# Antibody Fv mutations against a bacterial acetyltransferase

The target is a bacterial acetyltransferase: MSEPTITDVPEQHRYEISVDGVRAGLAAYHDSGDQRDFHHTEIDKAFGGQGLASKLIAYALADTKAAGKQIVPSCSFVEAYVAKHPEYAAQ

The starting Fv, numbered sequentially along each chain: VH: EVQLVESGGGLVKPGGSLKLSCAASGFTFSDYRMSWVRQSPEKRLEWVATIKQVVVYIYYPDSVKGRFTISRDNAKNTLYLQMSSLRSDDTAIYYCTREGNFEDPRAYWGQGTILTVSS VL: DIVVTQSPKFMSTSAGDRVSITCKARQDIYPDLNWYQQKPGQSPKLLIYRASNRNTGVPDRFTGSGSGTDFTLTISSVQSEDVADYFCQQSYRTQLTFGAGTKLELK

Computed backbone of the complex, before any changes:
Amino acid sequence: MSEPTITDVPEQHRYEISVDGVRAGLAAYHDSGDQRDFHHTEIDKAFGGQGLASKLIAYALADTKAAGKQIVPSCSFVEAYVAKHPEYAAQ
Amino acid sequence: EVQLVESGGGLVKPGGSLKLSCAASGFTFSDYRMSWVRQSPEKRLEWVATIKQVVVYIYYPDSVKGRFTISRDNAKNTLYLQMSSLRSDDTAIYYCTREGNFEDPRAYWGQGTILTVSS
Amino acid sequence: DIVVTQSPKFMSTSAGDRVSITCKARQDIYPDLNWYQQKPGQSPKLLIYRASNRNTGVPDRFTGSGSGTDFTLTISSVQSEDVADYFCQQSYRTQLTFGAGTKLELK
């Protein structure tokens, strides 16, 4: 199994995760001021059960924090992730 | 089984204050965002407050902002709604709700507690 | 706020009929829509979550469908115990919004 590739796709307002060149999922965001609102996370059923959502969100939140933006955890997956990783909670 | 039991409703004069409580059981309370939803005498449902697992994330509609305060005590499995500056149009049944998440997408509602604001 | 518009407001039908209630969101809410049934004197009860999943104990005559902006609750053969108010509710945004409701009656 190949390592997934995660990229920011700002033109589409989302991060994408791909396995072997096939998009396996996405984390959609909306930027407003210094905030990045993660409002939708999805993993294609064909790729479920492989921990891809956690890898995607880990990358996306680290990238967002490095850009100096505050994370708004609108979707329930990101919300739960932030609860377990309080360094990403809003200041 | 998931249970939500509201209490603290009653009759209050305009301008008064009241605190509602919701006792939660049957799930890991700290893992869920919690909300209050009210139903007017005309049967309209209106969201009035949400508090997430990380308590810095609290949300209100404009209709109650500045007058209502949601809080939670995870050690006691209890959700609260402190209401002040009450008006007659706050008269409603107030429901405690547990919103769904990625692990359990089902929403759960309590039985409700009645607030009447009347002269 | 994401306005959800529910129709019809009232429905009078005969037992055994097929009926449909619609809920339209002003923007894409994915499948994040719930349907509730409320009988007189009771709290709302969850029928359908995430557009199409029946809650525990809900008879299979209740079917939810749709995603994005257009959602439908269908009762394939209305029973007398289905006389109630029905509400849709989007849960996509933290700022929850509800349809205005549909009152279902039998002739």

However plausible, all structures and binding effects here are computed, not measured.

1. What do heavy-chain Y57D and light-chain Y92L do to the starting design? Predicted affinity is much lower. Originally, Tyr57 hydrogen-bonds to the backbone of target Ile71 and Ala90 and rests against Pro73, while Tyr92 hydrogen-bonds to target His39. The variant cannot be placed reliably, perhaps because aspartate lacks tyrosine's reach and leucine its hydroxyl.

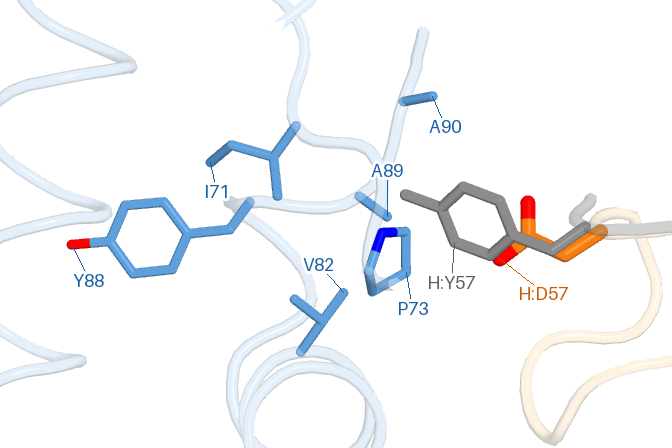
Heavy-chain Y57D is overlaid on the earlier pose near target Ile71, Pro73 and Ala90, with the old side chain gray, the new orange and the target blue. These views use one predicted model apiece and draw its polar contacts as dashes; the description keeps to bonds found in a majority of the models.

2. How does heavy-chain Y57W fare with heavy-chain F102V? The pair comes out far behind the start in the prediction, with no dependable pose. Phe102 lies against target Phe77 and Ala80, and its backbone hydrogen-bonds to target Ser76. Valine probably covers less of that patch, while tryptophan may not reproduce Tyr57's hydrogen bonds.

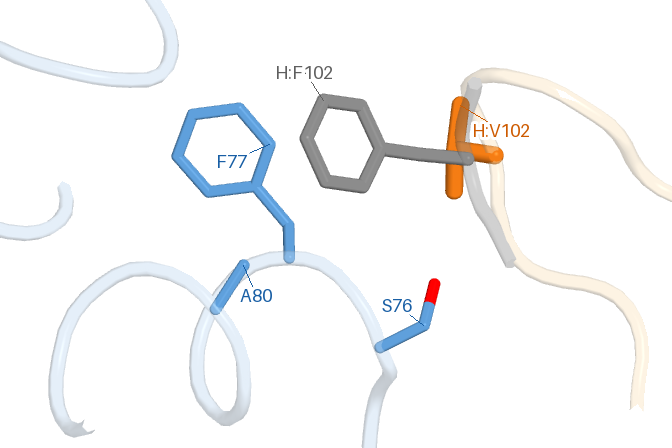
Heavy-chain F102V is overlaid on the earlier pose beside target Ser76, Phe77 and Ala80.

3. What follows from heavy-chain V54H and light-chain Y92Q? Predicted affinity is about the same, so the start remains the current lead. His54 touches target Ala89 instead of Val82 and Ala83, and Gln92 hydrogen-bonds to the backbone of target His39. These contacts seem roughly to replace the old ones.

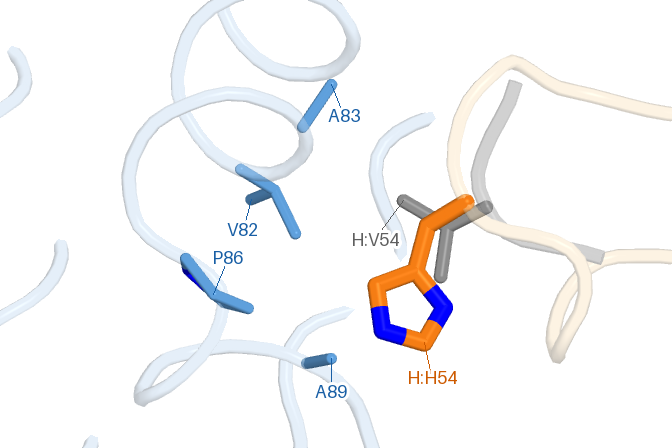
Heavy-chain V54H appears with target Val82, Ala83 and Ala89.

4. What happens with heavy-chain R33Q and V56M plus light-chain Y92H? A much weaker binder is expected, and its placement is uncertain. Arg33 forms a salt bridge with target Glu79 and hydrogen-bonds to the backbone of Ser74, whereas Val56 only grazes target Ala90. Neutral glutamine cannot keep the bridge, a likely cost, though the other mutations may contribute.

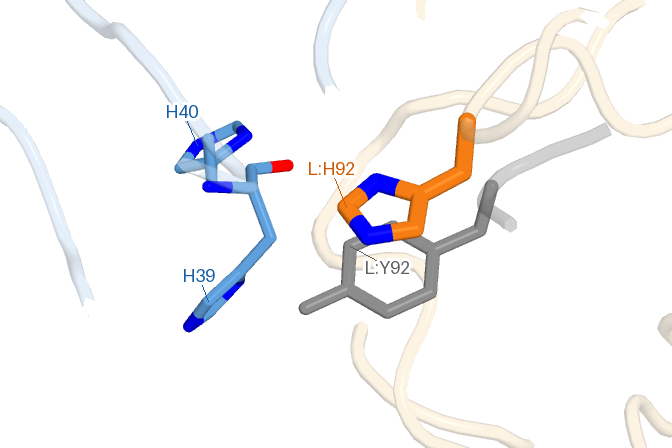
Light-chain Y92H appears with target His39 and His40.

5. How do heavy-chain K52Y and light-chain R93K compare with the start? They bring a large predicted gain, and this variant becomes the current lead. Tyr52 trades lysine's salt bridge to target Glu79 and hydrogen bond to Pro73 for packing against Pro73, Ser74 and Glu79. Heavy-chain Arg33 takes up a bond to that proline's backbone, while Lys93 loses arginine's salt bridge to target Asp37. The ring's broad contact plausibly outweighs both lost bridges, but neither mutation is tested alone.

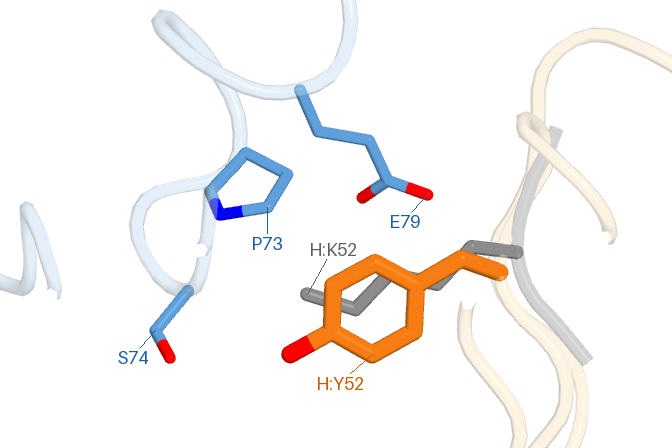
Heavy-chain K52Y is shown with target Pro73, Ser74 and Glu79.

6. Where do heavy-chain D31E and light-chain D32Y leave the design? It falls behind the current lead in the prediction. Heavy-chain position 31 makes no lasting target contact either way, while Tyr32 gains a hydrogen bond and packing with target His40. The contacts do not explain the loss.

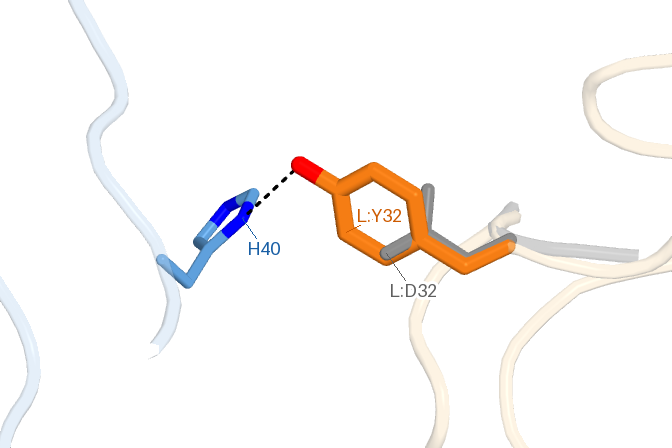
Light-chain D32Y is shown with target His40.

7. What is the effect of heavy-chain R33I with light-chain Y30S? The modelled interface deteriorates sharply, leaving no reliable pose. Isoleucine cannot supply Arg33's salt bridge to target Glu79 or its hydrogen bonds to the Pro73 and Ser74 backbone. Serine is probably too small to cover target His40 as Tyr30 does.

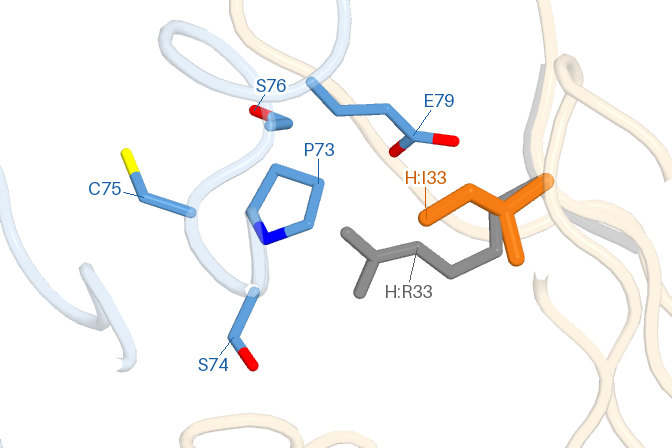
Heavy-chain R33I is overlaid on the earlier pose near target Pro73, Ser74 and Glu79.

8. What about heavy-chain V54K and light-chain Y30Q? The predicted loss is large, and the variant's position is unresolved. Val54 sits against target Val82 and Ala83, a nonpolar patch that may suit a charged lysine poorly. Glutamine also removes the ring lying against target His40.

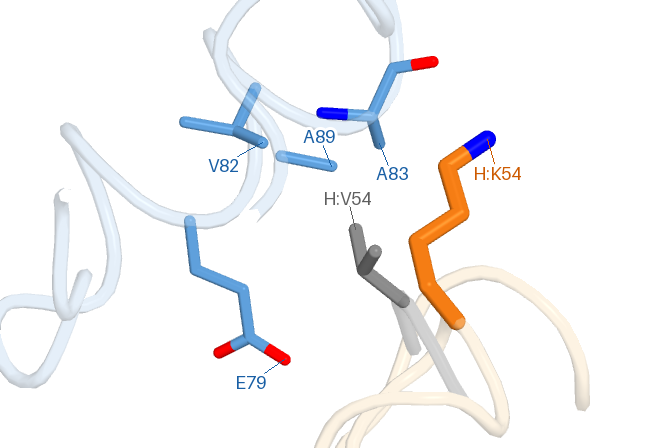
Heavy-chain V54K is overlaid on the earlier pose near target Val82 and Ala83.

9. How does heavy-chain Q53R perform with light-chain D32Y and S91H? Predicted affinity is higher, and all three join the current lead. Arg53 keeps glutamine's backbone hydrogen bond to target Glu79 and shifts its packing from Ala83 to Ala80, while the heavy-chain Val54 backbone gains a bond to Glu79. Tyr32 again engages target His40, and His91 makes no stable contact. Positive charge near Glu79 may help, but each mutation's share is unknown.

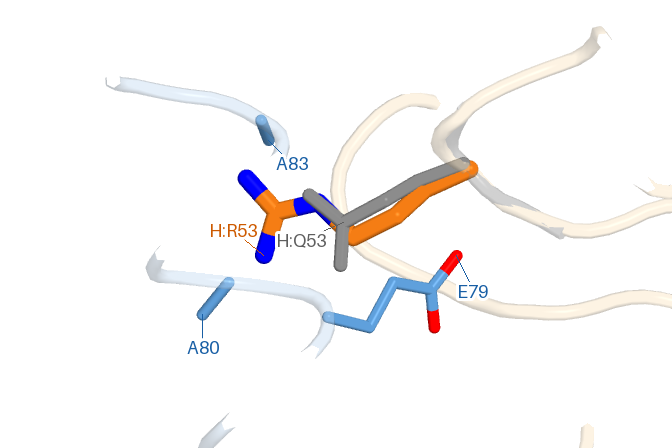
Heavy-chain Q53R appears with target Glu79, Ala80 and Ala83.

10. What comes of heavy-chain Y52L, R53Y and Y59W? This variant is expected to be a far weaker binder. Leu52 loses tyrosine's contact with target Ser74, and the bond from heavy-chain Val54 to target Glu79 disappears. Tyr53 adds a hydrogen bond to the target Ala80 backbone, and Trp59 settles against target Val72. These additions may not repay the loss of a ring at 52 and a charge at 53.

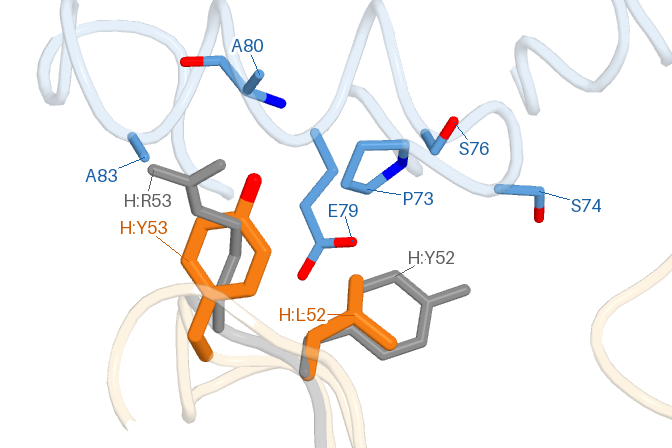
Heavy-chain R53Y and Y52L appear with target Pro73, Ser74, Glu79 and Ala80.

11. How do heavy-chain R53F and N101D fare alongside light-chain Y30W? Predicted affinity is far lower. Phe53 contacts target Ala80, Ala83 and Lys84 but loses the backbone bond to Glu79. Position 101 brushes target Phe77 instead of Ser76, and Trp30 preserves packing with target His39 and His40. Disengaging from Glu79 is a plausible cause, though not an isolated one.

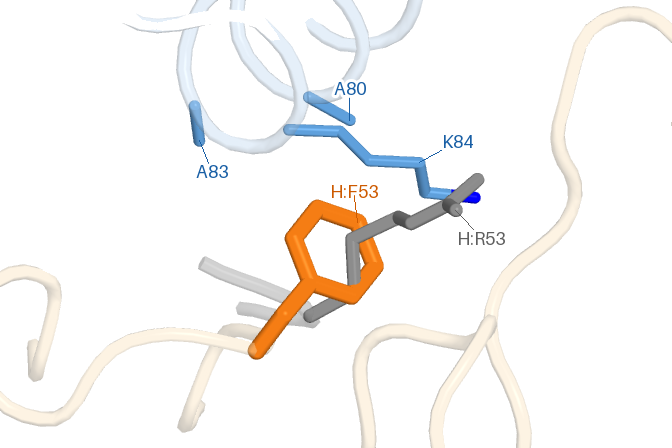
Heavy-chain R53F is shown near target Ala80, Ala83 and Lys84, with the old binder overlaid on the new pose.

12. What does heavy-chain R53Y do when paired with light-chain Y32F? The variant trails far behind in the prediction and has no trustworthy pose. Phenylalanine lacks the hydroxyl that presumably links Tyr32 to target His40, and Tyr53 removes a positive charge near target Glu79. Either could matter.

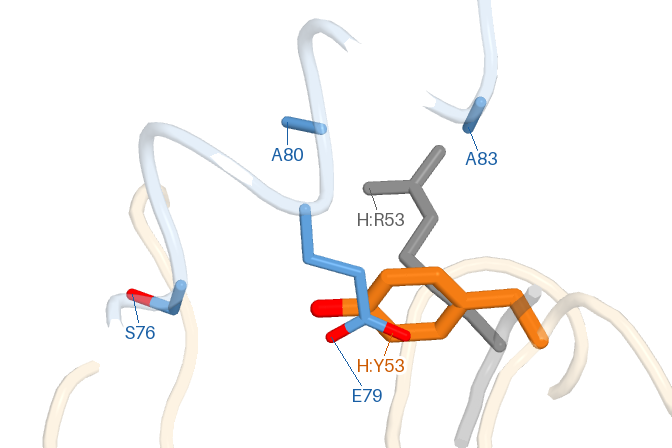
Heavy-chain R53Y is overlaid on the earlier pose near target Glu79, Ala80 and Ala83.

13. What results from heavy-chain Y52H and Y57R? A large predicted loss follows, with no well-defined placement. Histidine offers a smaller, more polar ring to target Pro73, Ser74 and Glu79. Flexible arginine may fail to span the target Ile71 and Ala90 backbones as Tyr57 does.

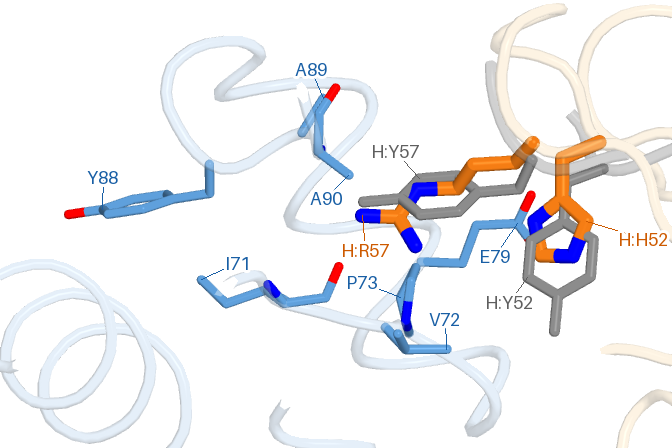
Heavy-chain Y57R and Y52H are overlaid on the earlier pose near target Ile71, Pro73, Glu79 and Ala90.

14. How does the current lead respond to heavy-chain R33Y and Y52I with light-chain Y30V? The modelled interface deteriorates greatly, and the new contacts are uncertain. Tyr33 cannot form arginine's salt bridge to target Glu79. Branched aliphatic side chains also replace the rings against target Pro73 and His40, probably reducing packing.

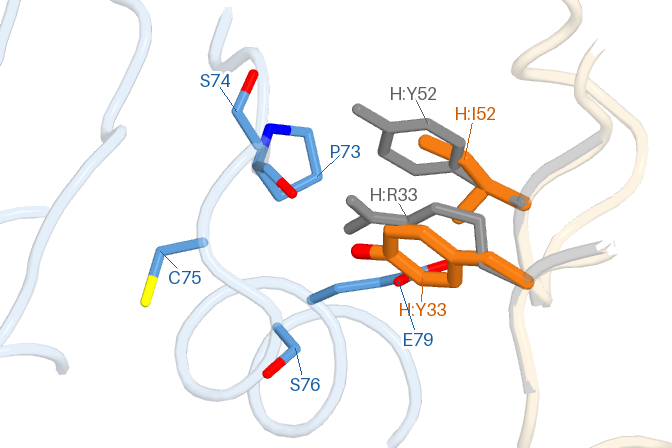
Heavy-chain R33Y and Y52I are overlaid on the earlier pose near target Pro73, Ser74 and Glu79.

15. What do heavy-chain F29I and light-chain I29E bring? A stronger binder is expected, and it becomes the current lead. Neither position steadily touches the target, before or after. Elsewhere, heavy-chain Arg53 and Tyr57 gain packing with target Ala83 and Ile71, respectively, as does light-chain Tyr30 with target Ala28. Heavy-chain Val54 and light-chain Tyr92 lose their hydrogen bonds to the target, and light-chain Tyr32 its packing. The effect may be indirect, through shifts in the loops.

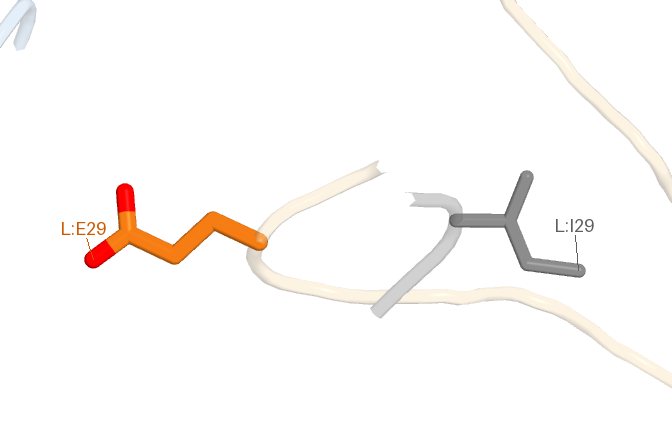
Light-chain I29E is shown with the old binder overlaid on the new pose and no target residue close enough to draw.

16. How do heavy-chain Y59G and N101T turn out? Predicted affinity is much lower than the current lead's. Gly59 loses a faint contact with target Val72, while Thr101 skims target Ser76 as asparagine does. Heavy-chain Tyr52 and Phe102 lose packing with target Ser74 and Ala80, respectively, suggesting that one or both replaced residues support their neighbours.

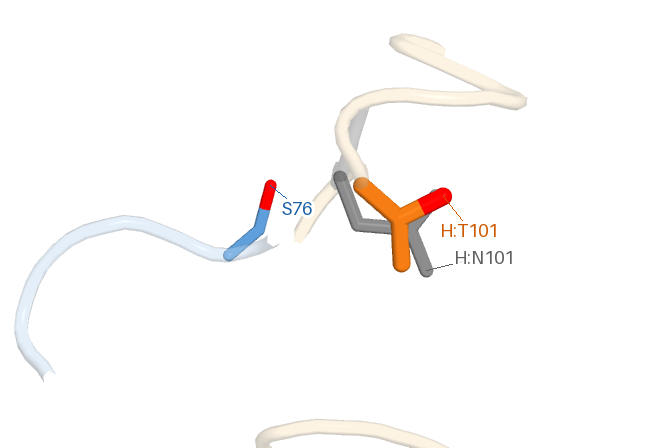
Heavy-chain N101T appears with target Ser76.

Variant 15 is the best overall, far ahead of the start in the prediction and with a confidently modelled interface. It carries heavy-chain F29I, K52Y and Q53R and light-chain I29E, D32Y, S91H and R93K.

Its sequence is: VH: EVQLVESGGGLVKPGGSLKLSCAASGFTISDYRMSWVRQSPEKRLEWVATIYRVVVYIYYPDSVKGRFTISRDNAKNTLYLQMSSLRSDDTAIYYCTREGNFEDPRAYWGQGTILTVSS VL: DIVVTQSPKFMSTSAGDRVSITCKARQDEYPYLNWYQQKPGQSPKLLIYRASNRNTGVPDRFTGSGSGTDFTLTISSVQSEDVADYFCQQHYKTQLTFGAGTKLELK

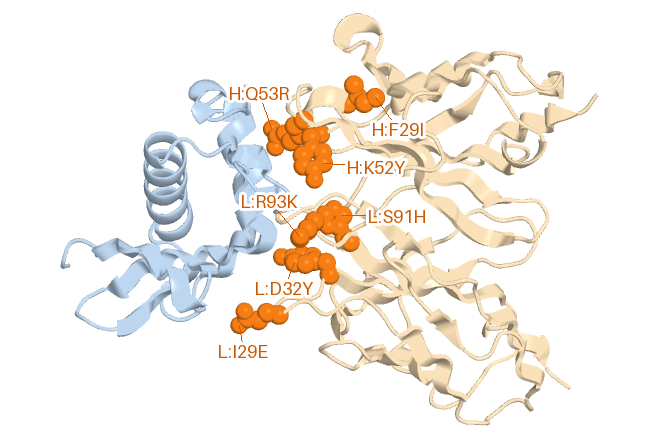
The whole final complex shows the target in pale blue and the binder in pale orange, with side chains that differ from the start as orange spheres.

The predictions favor a heavy chain that surrounds target Glu79, with arginine at 33 for the salt bridge, tyrosine at 52 for packing that extends to Pro73 and Ser74, and arginine at 53 bonding through its backbone. Around this centre, they favor heavy-chain Tyr57 to reach the target Ile71 and Ala90 backbones, Phe102 against target Phe77 and Ala80, and Val54 against target Val82 and Ala83, although histidine appears tolerated at 54. On the light chain, they favor tyrosines at 30 and 32 beside target His40.

The predictions disfavor variants that remove either of those arginines, replace the contacting aromatic rings of the heavy chain or light-chain Tyr30, or put lysine at heavy-chain 54 or glycine at heavy-chain 59. Because every variant combines mutations, these preferences at individual positions remain inferences.